# Side-chain replacements in an antibody Fv modelled against an HTH cro/C1-type protein

The target was a bacterial HTH cro/C1-type domain-containing protein, possibly a single domain of it.

Target sequence (residues written without a prefix): MDDEDIRHRFAKNVRRLRRANDISQDAFADMVGVHRTYVSDIERVKRNPSITVVDQFAKALGVTPGSLLD

Starting Fv (H: heavy, L: light, each numbered sequentially): VH: QVQLQQSGPGLVKPSQTLSLTCGISGDSITNTFAKWNWLRQSPSRGLEWLGRTSFLQGWTNDYAVSMKSRITINPDTSRNQFSLQLNSVTPEDTAVYYCARRGLDDSSGNYILSAVWGRGTLVTVSS VL: QSVLTQPPSASGTPGQRVTISCSGSSSSFDESDFNWYQQVPGKPPKLLIYYNDERPSGVSDRFSGSKSGTSASLAISGLQSEDEADYYCEAFDYSLRQWVFGGGTKLTVL

Here is the predicted structure of the unmutated complex.
Amino acid sequence: MDDEDIRHRFAKNVRRLRRANDISQDAFADMVGVHRTYVSDIERVKRNPSITVVDQFAKALGVTPGSLLD
Amino acid sequence: QVQLQQSGPGLVKPSQTLSLTCGISGDSITNTFAKWNWLRQSPSRGLEWLGRTSFLQGWTNDYAVSMKSRITINPDTSRNQFSLQLNSVTPEDTAVYYCARRGLDDSSGNYILSAVWGRGTLVTVSS
Amino acid sequence: QSVLTQPPSASGTPGQRVTISCSGSSSSFDESDFNWYQQVPGKPPKLLIYYNDERPSGVSDRFSGSKSGTSASLAISGLQSEDEADYYCEAFDYSLRQWVFGGGTKLTVL
């Protein structure tokens, strides 16, 4: 169930890429322009992000939106 | 397969600049999944991270606080290599110096972390 | 000043389980992931565990890691003579934007 949920795949990929770039949740929220709670909620799979948010996260992490959803 | 080739002198006089170079094969220095690090190891201080250069929306350098006043790490995209310069060395800077790639390997979207180290270069700071 | 403290030595007998601790000195490590390296004399460190508990390809499942708060632990089960090495923990300090290594633990297999 969890690995099949697109929100879980997004959260896993965001967390892995953010941490690989040594960016804290607070710093990442500032980069994207959201509250830290939003980044934490995404990584804990508490929110369903819009397509626009997916694109913003992808740009900040240097990847395509599609790679974040795979 | 990523490999790192270190070069530079093994003996440096006090007050001079230590200069080392790390060549990269099997990857590009502009790979946004990679961080290009310098580290050192000595009996008295153990293993120390000195700093890194990386490319994500431009070049970013991060340096250990203890090294910031003396260290420069430069990428060279045309030669696919990165360098370490440490100014005003003293015998306390005697160590084995390592370059290392730390970053993700994106095969099939799994984002696996890997670390590749150079073989190390003993640099002795002595008159 | 951020510090990672490891015991200077550890020991065990073949077949036993050994743990090596790594204690962070600062709450700046609350969000940090811990990595572990194995170093055999004369060679560079080898990545053993990353992101607290993940193993790179080719690392035996006898090695496992965990994190609790600002502290981490490496466990080695089924201890073998070739596990005799130095072990280092590492974590990123987000406030200083630097990697910090522990002092290392020399593991002896009796």

All structures and outcomes below were computed with a structural model and remain unverified by measurement.

## 1. Mutant L:D33→S

Predicted binding was weaker with L:D33→S than with the starting design, which remained the incumbent. The aspartate, in CDR-L1, had formed a salt bridge with R19. Serine kept a hydrogen bond to that arginine, and L:Y51 gained one to the R16 backbone, but these apparently did not make up for the missing charge.

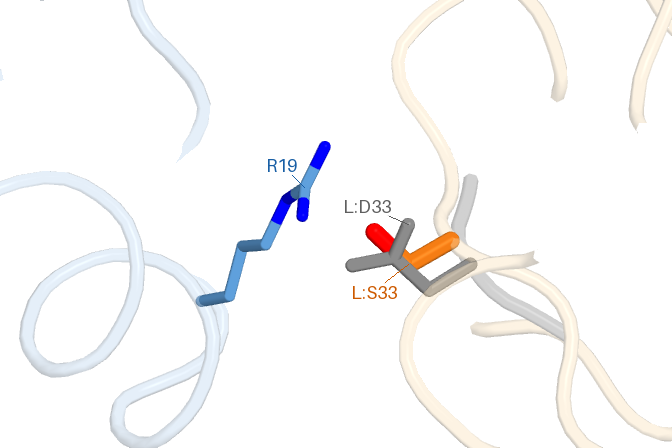
L:D33→S beside R19, with the old side chain in gray, the new one in orange and the target in blue. Only one of the repeated predictions is pictured each time, with dashes for its possible hydrogen bonds; only those that persist from model to model count as bonds in the text.

## 2. Mutant L:Y51→F

L:Y51→F was predicted to be beneficial and became the incumbent. In CDR-L2, tyrosine had rested against R16 and R19 on a target helix. Phenylalanine kept both contacts and added A20. A ring without a hydroxyl plausibly sat more comfortably against the alanine methyl and the aliphatic stems of the arginines.

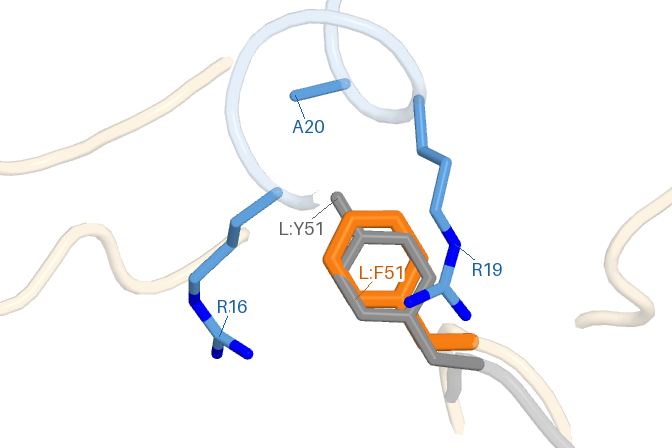
L:Y51→F with R16, R19 and A20.

## 3. Mutant H:L113→T + L:D33→V

The pair H:L113→T + L:D33→V gave a large predicted loss and was discarded. H:L113, in CDR-H3, had only grazed A20, whereas L:D33 had paired with R19. The model could not place the mutant reliably, so its contacts were unknown. Valine cannot form a salt bridge, which may have contributed, but the effects of the two replacements could not be separated.

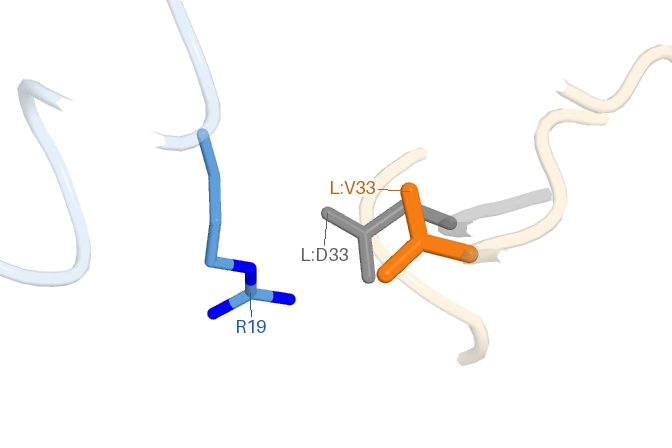
L:D33→V near R19, with the mutant superposed on the earlier design's pose.

## 4. Mutant H:D106→Y

By the model, H:D106→Y was much less likely to bind than the incumbent. This CDR-H3 aspartate had made no persistent contact with the target. Tyrosine reached S67 and the C-terminal D70, hydrogen-bonding to the latter. The added contacts did not explain the loss; the aspartate may have mattered to the shape or solvation of its own loop.

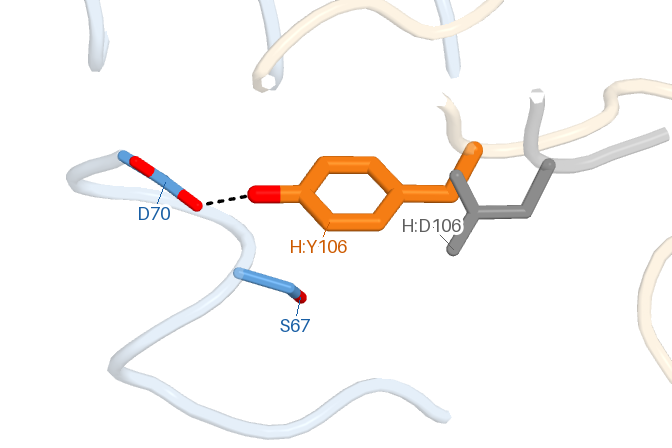
H:D106→Y with S67 and D70.

## 5. Mutant L:Y94→N

L:Y94→N was predicted to be strongly deleterious. The CDR-L3 tyrosine had covered the target loop residues D22, I23 and S24, whereas asparagine made no lasting contact. L:F51 also lost R19 and A20. New interactions appeared, including H:L104 against R16 and a salt bridge from L:D33 to R15, but did not compensate. The broad ring probably helped to hold the light chain in register.

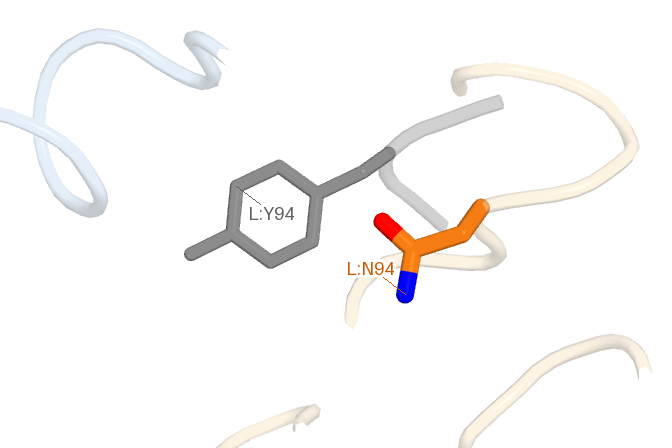
L:Y94→N, with the old binder superposed on the new pose and no target residue near enough to be drawn.

## 6. Mutant L:D33→W

A large predicted loss followed L:D33→W. Tryptophan lay against R19 in place of the salt bridge. Although aromatic rings can associate favorably with arginine, this result and the serine mutant together suggested that the position needed a negative charge more than contact area.

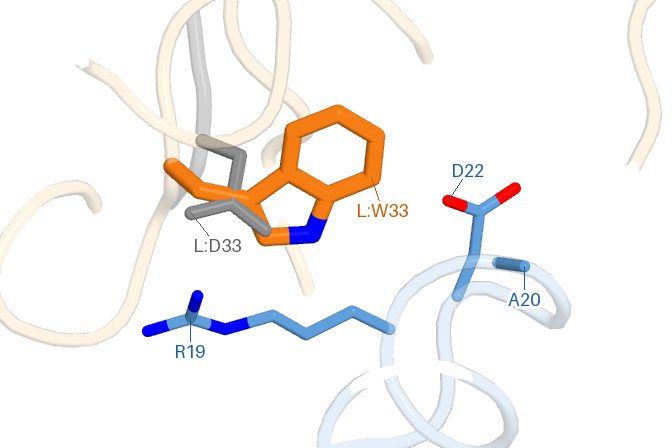
L:D33→W with R19, A20 and D22.

## 7. Mutant L:F92→P + L:Y94→R

With L:F92→P + L:Y94→R, predicted binding was weaker, and the incumbent stood. Both CDR-L3 rings had lain against D22. Proline scarcely reached it, and arginine retained only S24, forming no salt bridge with the aspartate. H:R52 lost its packing against D22, and L:R97 its hydrogen bond to that residue's backbone. The enclosure around D22 seemed to have loosened, though neither replacement could be blamed individually.

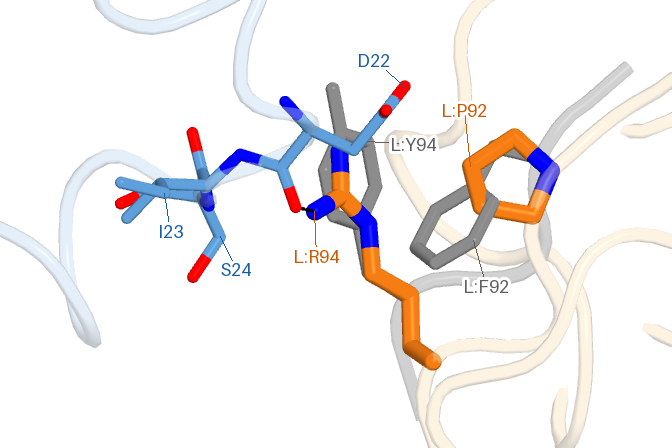
L:F92→P + L:Y94→R with D22, I23 and S24.

## 8. Mutant H:F33→L

H:F33→L produced a predicted gain and was carried forward with L:F51. In CDR-H1, phenylalanine had pressed against V63, while leucine only brushed L17 and V63. The neighboring H:T32 now contacted G62 and hydrogen-bonded to its backbone, although H:R52 lost its packing against D22. The smaller side chain may have let CDR-H1 settle closer to the G62 loop.

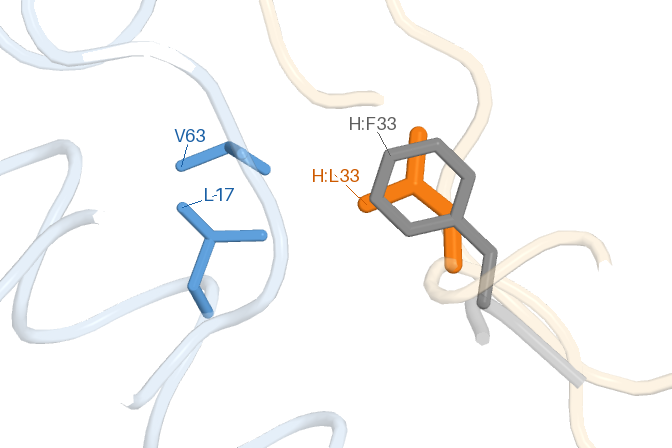
H:F33→L with L17 and V63.

## 9. Mutant H:K35→Q + L:F51→Y

The combination H:K35→Q + L:F51→Y was predicted to be deleterious. The CDR-H1 lysine had both packed against N21 and hydrogen-bonded to it; glutamine kept the bond, lost the packing and added a bond to the A20 backbone. Tyrosine still lay against R19 but exchanged packing on R16 and A20 for hydrogen bonds to their backbones. Other packing contacts appeared, while L:Y50 lost a bond to R16. The outcome agreed with the earlier preference for L:F51, leaving the effect of glutamine unresolved.

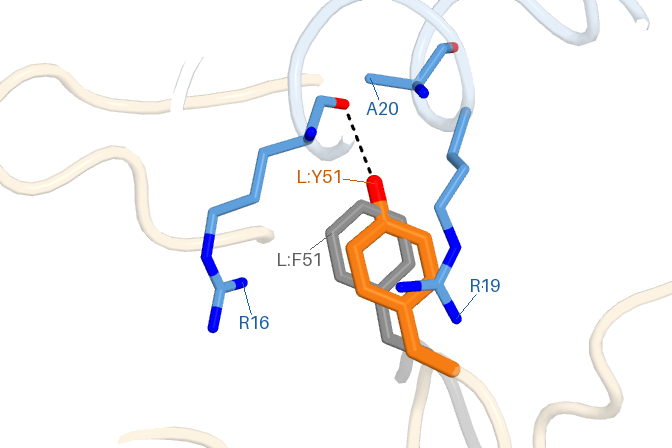
L:F51→Y with R16, R19 and A20.

## 10. Mutant H:D106→Y

Made on the incumbent that now carried H:L33, H:D106→Y weakened predicted binding. Aspartate had just skimmed S67; tyrosine packed against it and hydrogen-bonded to D70. Meanwhile, H:T32 lost its packing against G62, L:F51 its contact with R19, and L:Y50 its bond to R16, although L:D33 gained packing against R19. Reaching toward the target's C terminus may have disturbed more useful contacts.

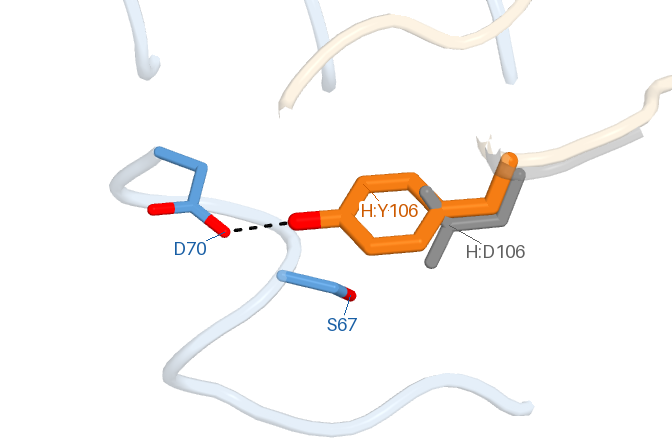
H:D106→Y with S67 and D70.

## 11. Mutant H:I112→T

H:I112→T was predicted to be neutral and was not adopted. Isoleucine and threonine, both β-branched, made only marginal contact with R16 from CDR-H3. With so little of the side chain engaged, its polarity presumably mattered little.

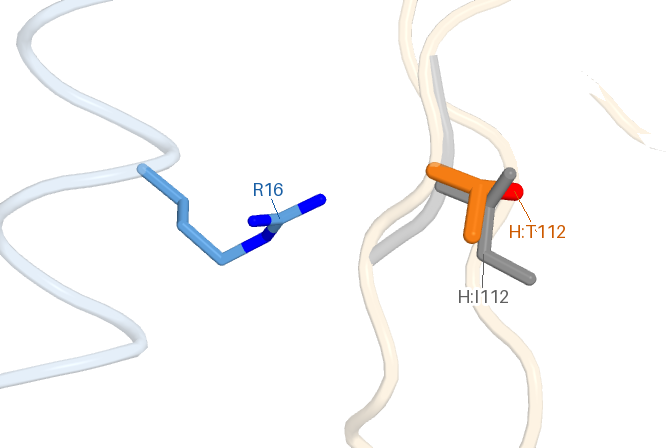
H:I112→T beside R16.

## 12. Mutant H:L56→N + H:L104→A

The mutant H:L56→N + H:L104→A was more likely to bind, by the model, and became the incumbent. In CDR-H2, leucine had leaned on L61, whereas asparagine hydrogen-bonded to the backbones of K59 and A60. These residues lie near the end of a helix, where carbonyl groups often lack partners and suit an amide donor.

In CDR-H3, alanine retained only a trace of the leucine's contact with L17 and A20. However, H:L113 now packed against A20 and H:N110 bonded to R16, while L:Y50 lost its bond to R16. The new backbone bonds, a resettled CDR-H3 or both could have produced the gain.

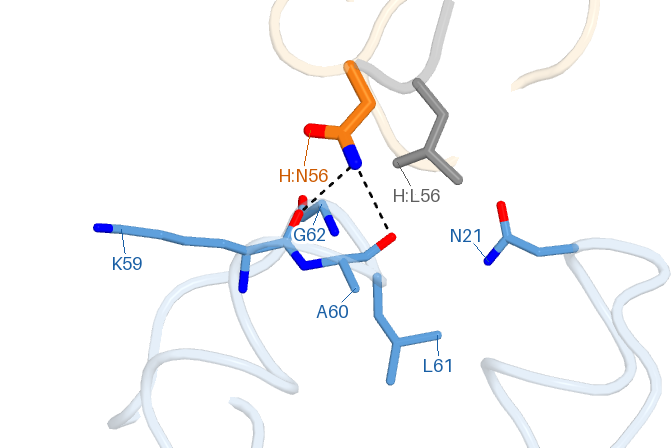
H:L56→N with N21, K59, A60, L61 and G62.

## 13. Mutant L:D33→W + L:F92→Y

Predicted binding was much weaker for L:D33→W + L:F92→Y. Tryptophan again substituted packing for the R19 salt bridge, while tyrosine preserved the contact with D22. The binder shifted on the target, and H:N110 lost its bond to R16. Since L:D33→W alone had been strongly deleterious in the model, it was the likelier cause, and little could be concluded about the tyrosine.

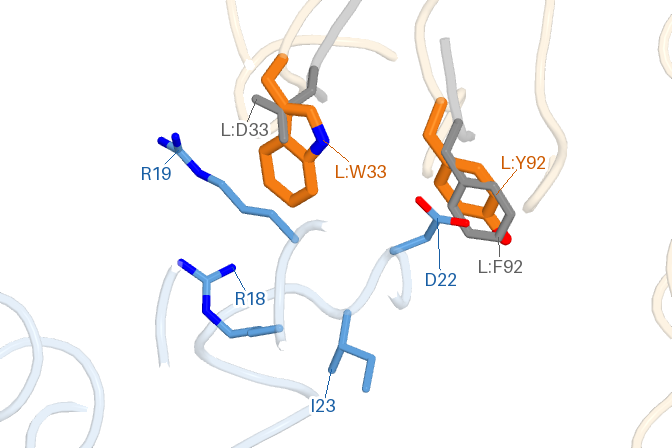
L:D33→W + L:F92→Y with R18, R19, D22 and I23.

## 14. Mutant L:D33→G

L:D33→G caused a large predicted loss. Glycine removed the carboxylate that had paired with R19, and no dependable arrangement of the complex emerged. Added loop flexibility may have contributed, but the missing charge was the feature shared by every replacement at this position.

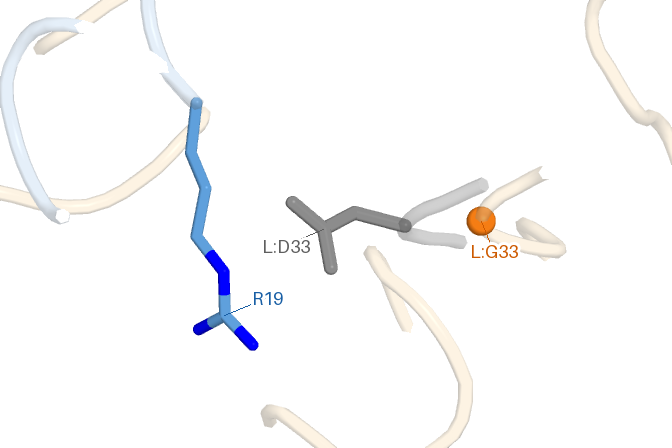
L:D33→G near R19.

## 15. Mutant H:N56→F + L:F51→Y

By the model, H:N56→F + L:F51→Y was far less likely to bind. H:F56 lay against N21 and L61, giving up the backbone bonds to K59 and A60. L:Y51 bonded to the R19 and A20 backbones but packed only against R19. H:T32 lost G62 and H:N110 lost its bond to R16, despite new CDR-H3 contacts with N13 and S67. Both replacements removed features of earlier predicted gains, so either could have contributed.

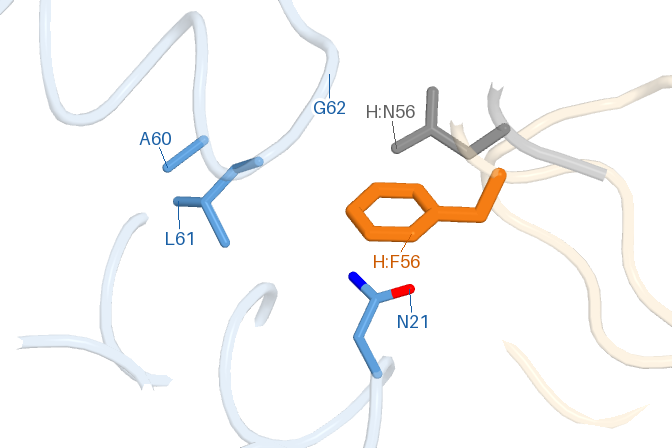
H:N56→F with N21, A60, L61 and G62, the old binder superposed on the new pose.

## 16. Mutant H:N110→F

Predicted binding was essentially unchanged by H:N110→F, and the incumbent was kept. The CDR-H3 asparagine had touched R16 and hydrogen-bonded to it. Phenylalanine gave up the bond but spread across K12 and R16, so the wider packing against these long side chains may have offset the polar interaction.

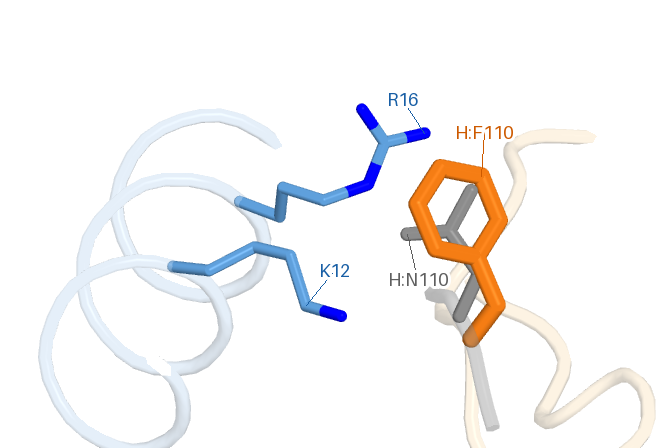
H:N110→F with K12 and R16.

## 17. Mutant H:R52→A

The model found H:R52→A strongly deleterious. The CDR-H2 arginine had formed a salt bridge with D22, and alanine made no sustained target contact. H:K35 switched its hydrogen bond from the N21 side chain to the backbone, and H:N110 lost its bond to R16. D22, flanked by light-chain aromatic rings, was probably costly to enclose without a countercharge.

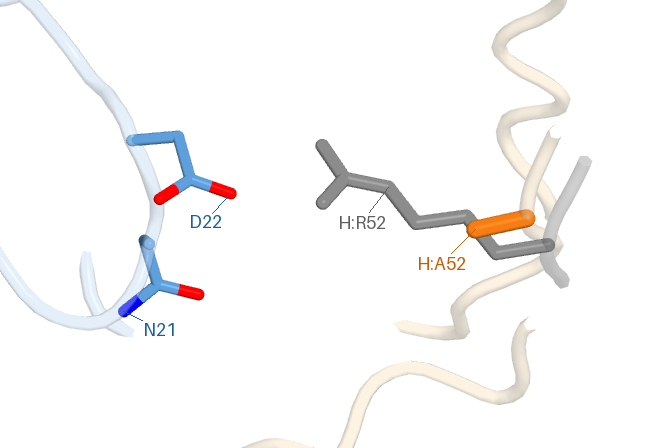
H:R52→A with N21 and D22.

## 18. Mutant L:F51→W

L:F51→W brought neither a predicted gain nor a loss and was not retained. Tryptophan covered R16, R19 and A20 as phenylalanine had, and H:N110 gained a hydrogen bond to K12. The site evidently had room for a larger ring, provided perhaps that the same largely nonpolar packing was preserved.

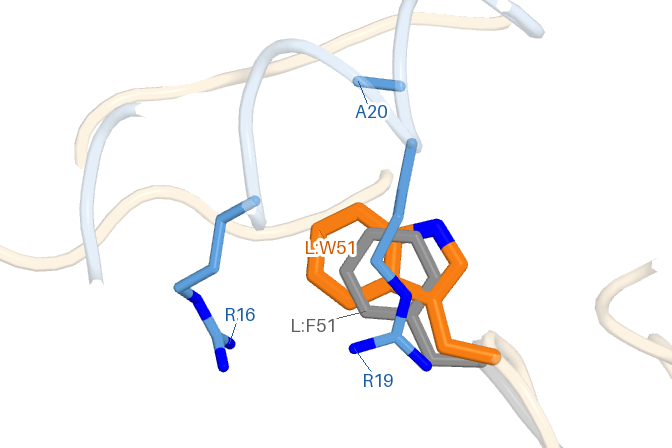
L:F51→W with R16, R19 and A20.

## Final design and the target's preferences

The best design was mutant 12, carrying H:F33→L + H:L56→N + H:L104→A + L:Y51→F. Its predicted binding was much stronger than that of the starting Fv, and its interface was modelled with confidence.

Final sequence: VH: QVQLQQSGPGLVKPSQTLSLTCGISGDSITNTLAKWNWLRQSPSRGLEWLGRTSFNQGWTNDYAVSMKSRITINPDTSRNQFSLQLNSVTPEDTAVYYCARRGADDSSGNYILSAVWGRGTLVTVSS VL: QSVLTQPPSASGTPGQRVTISCSGSSSSFDESDFNWYQQVPGKPPKLLIYFNDERPSGVSDRFSGSKSGTSASLAISGLQSEDEADYYCEAFDYSLRQWVFGGGTKLTVL

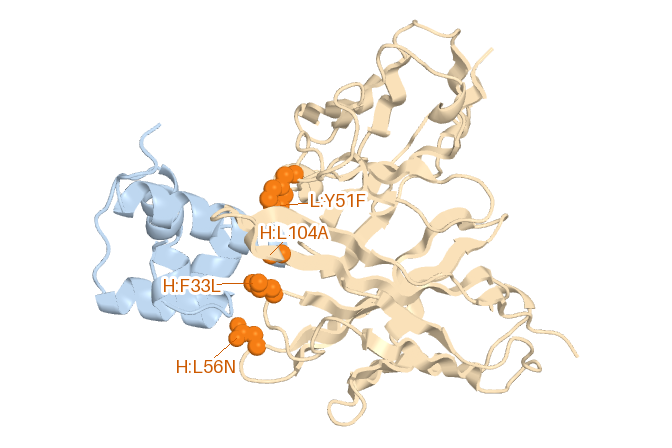
The final complex, with the target in pale blue, the binder in pale orange and side chains that differ from the start as orange spheres.

The predictions favored two complementary charges above all: aspartate at L:33 opposite R19, and arginine at H:52 opposite D22. They also favored aromatic cover, with tyrosine at L:94 over the D22–S24 loop and phenylalanine or tryptophan at L:51 over R16, R19 and A20. L:F92 and L:W99 completed the surroundings of D22, and H:K35 engaged N21. H:Y111, against N13 and L17, and L:E54, paired with R16, also carried the modelled interface but were never varied.

Around K59–G62, the favored design offered hydrogen bonds to the target backbone from H:T32, H:N56 and H:Q57, with leucine preferred to phenylalanine at H:33. Asparagine at H:56 and alanine at H:104 were supported only as a pair. H:110 and H:112 each tolerated the change in polarity that was tried.

The predictions argued against removing either key charge, shrinking L:Y94, restoring tyrosine at L:51, or extending a tyrosine from H:106 toward S67 and D70. Additional contacts were not favored when they came at the expense of charge pairing or aromatic packing along R16–S24.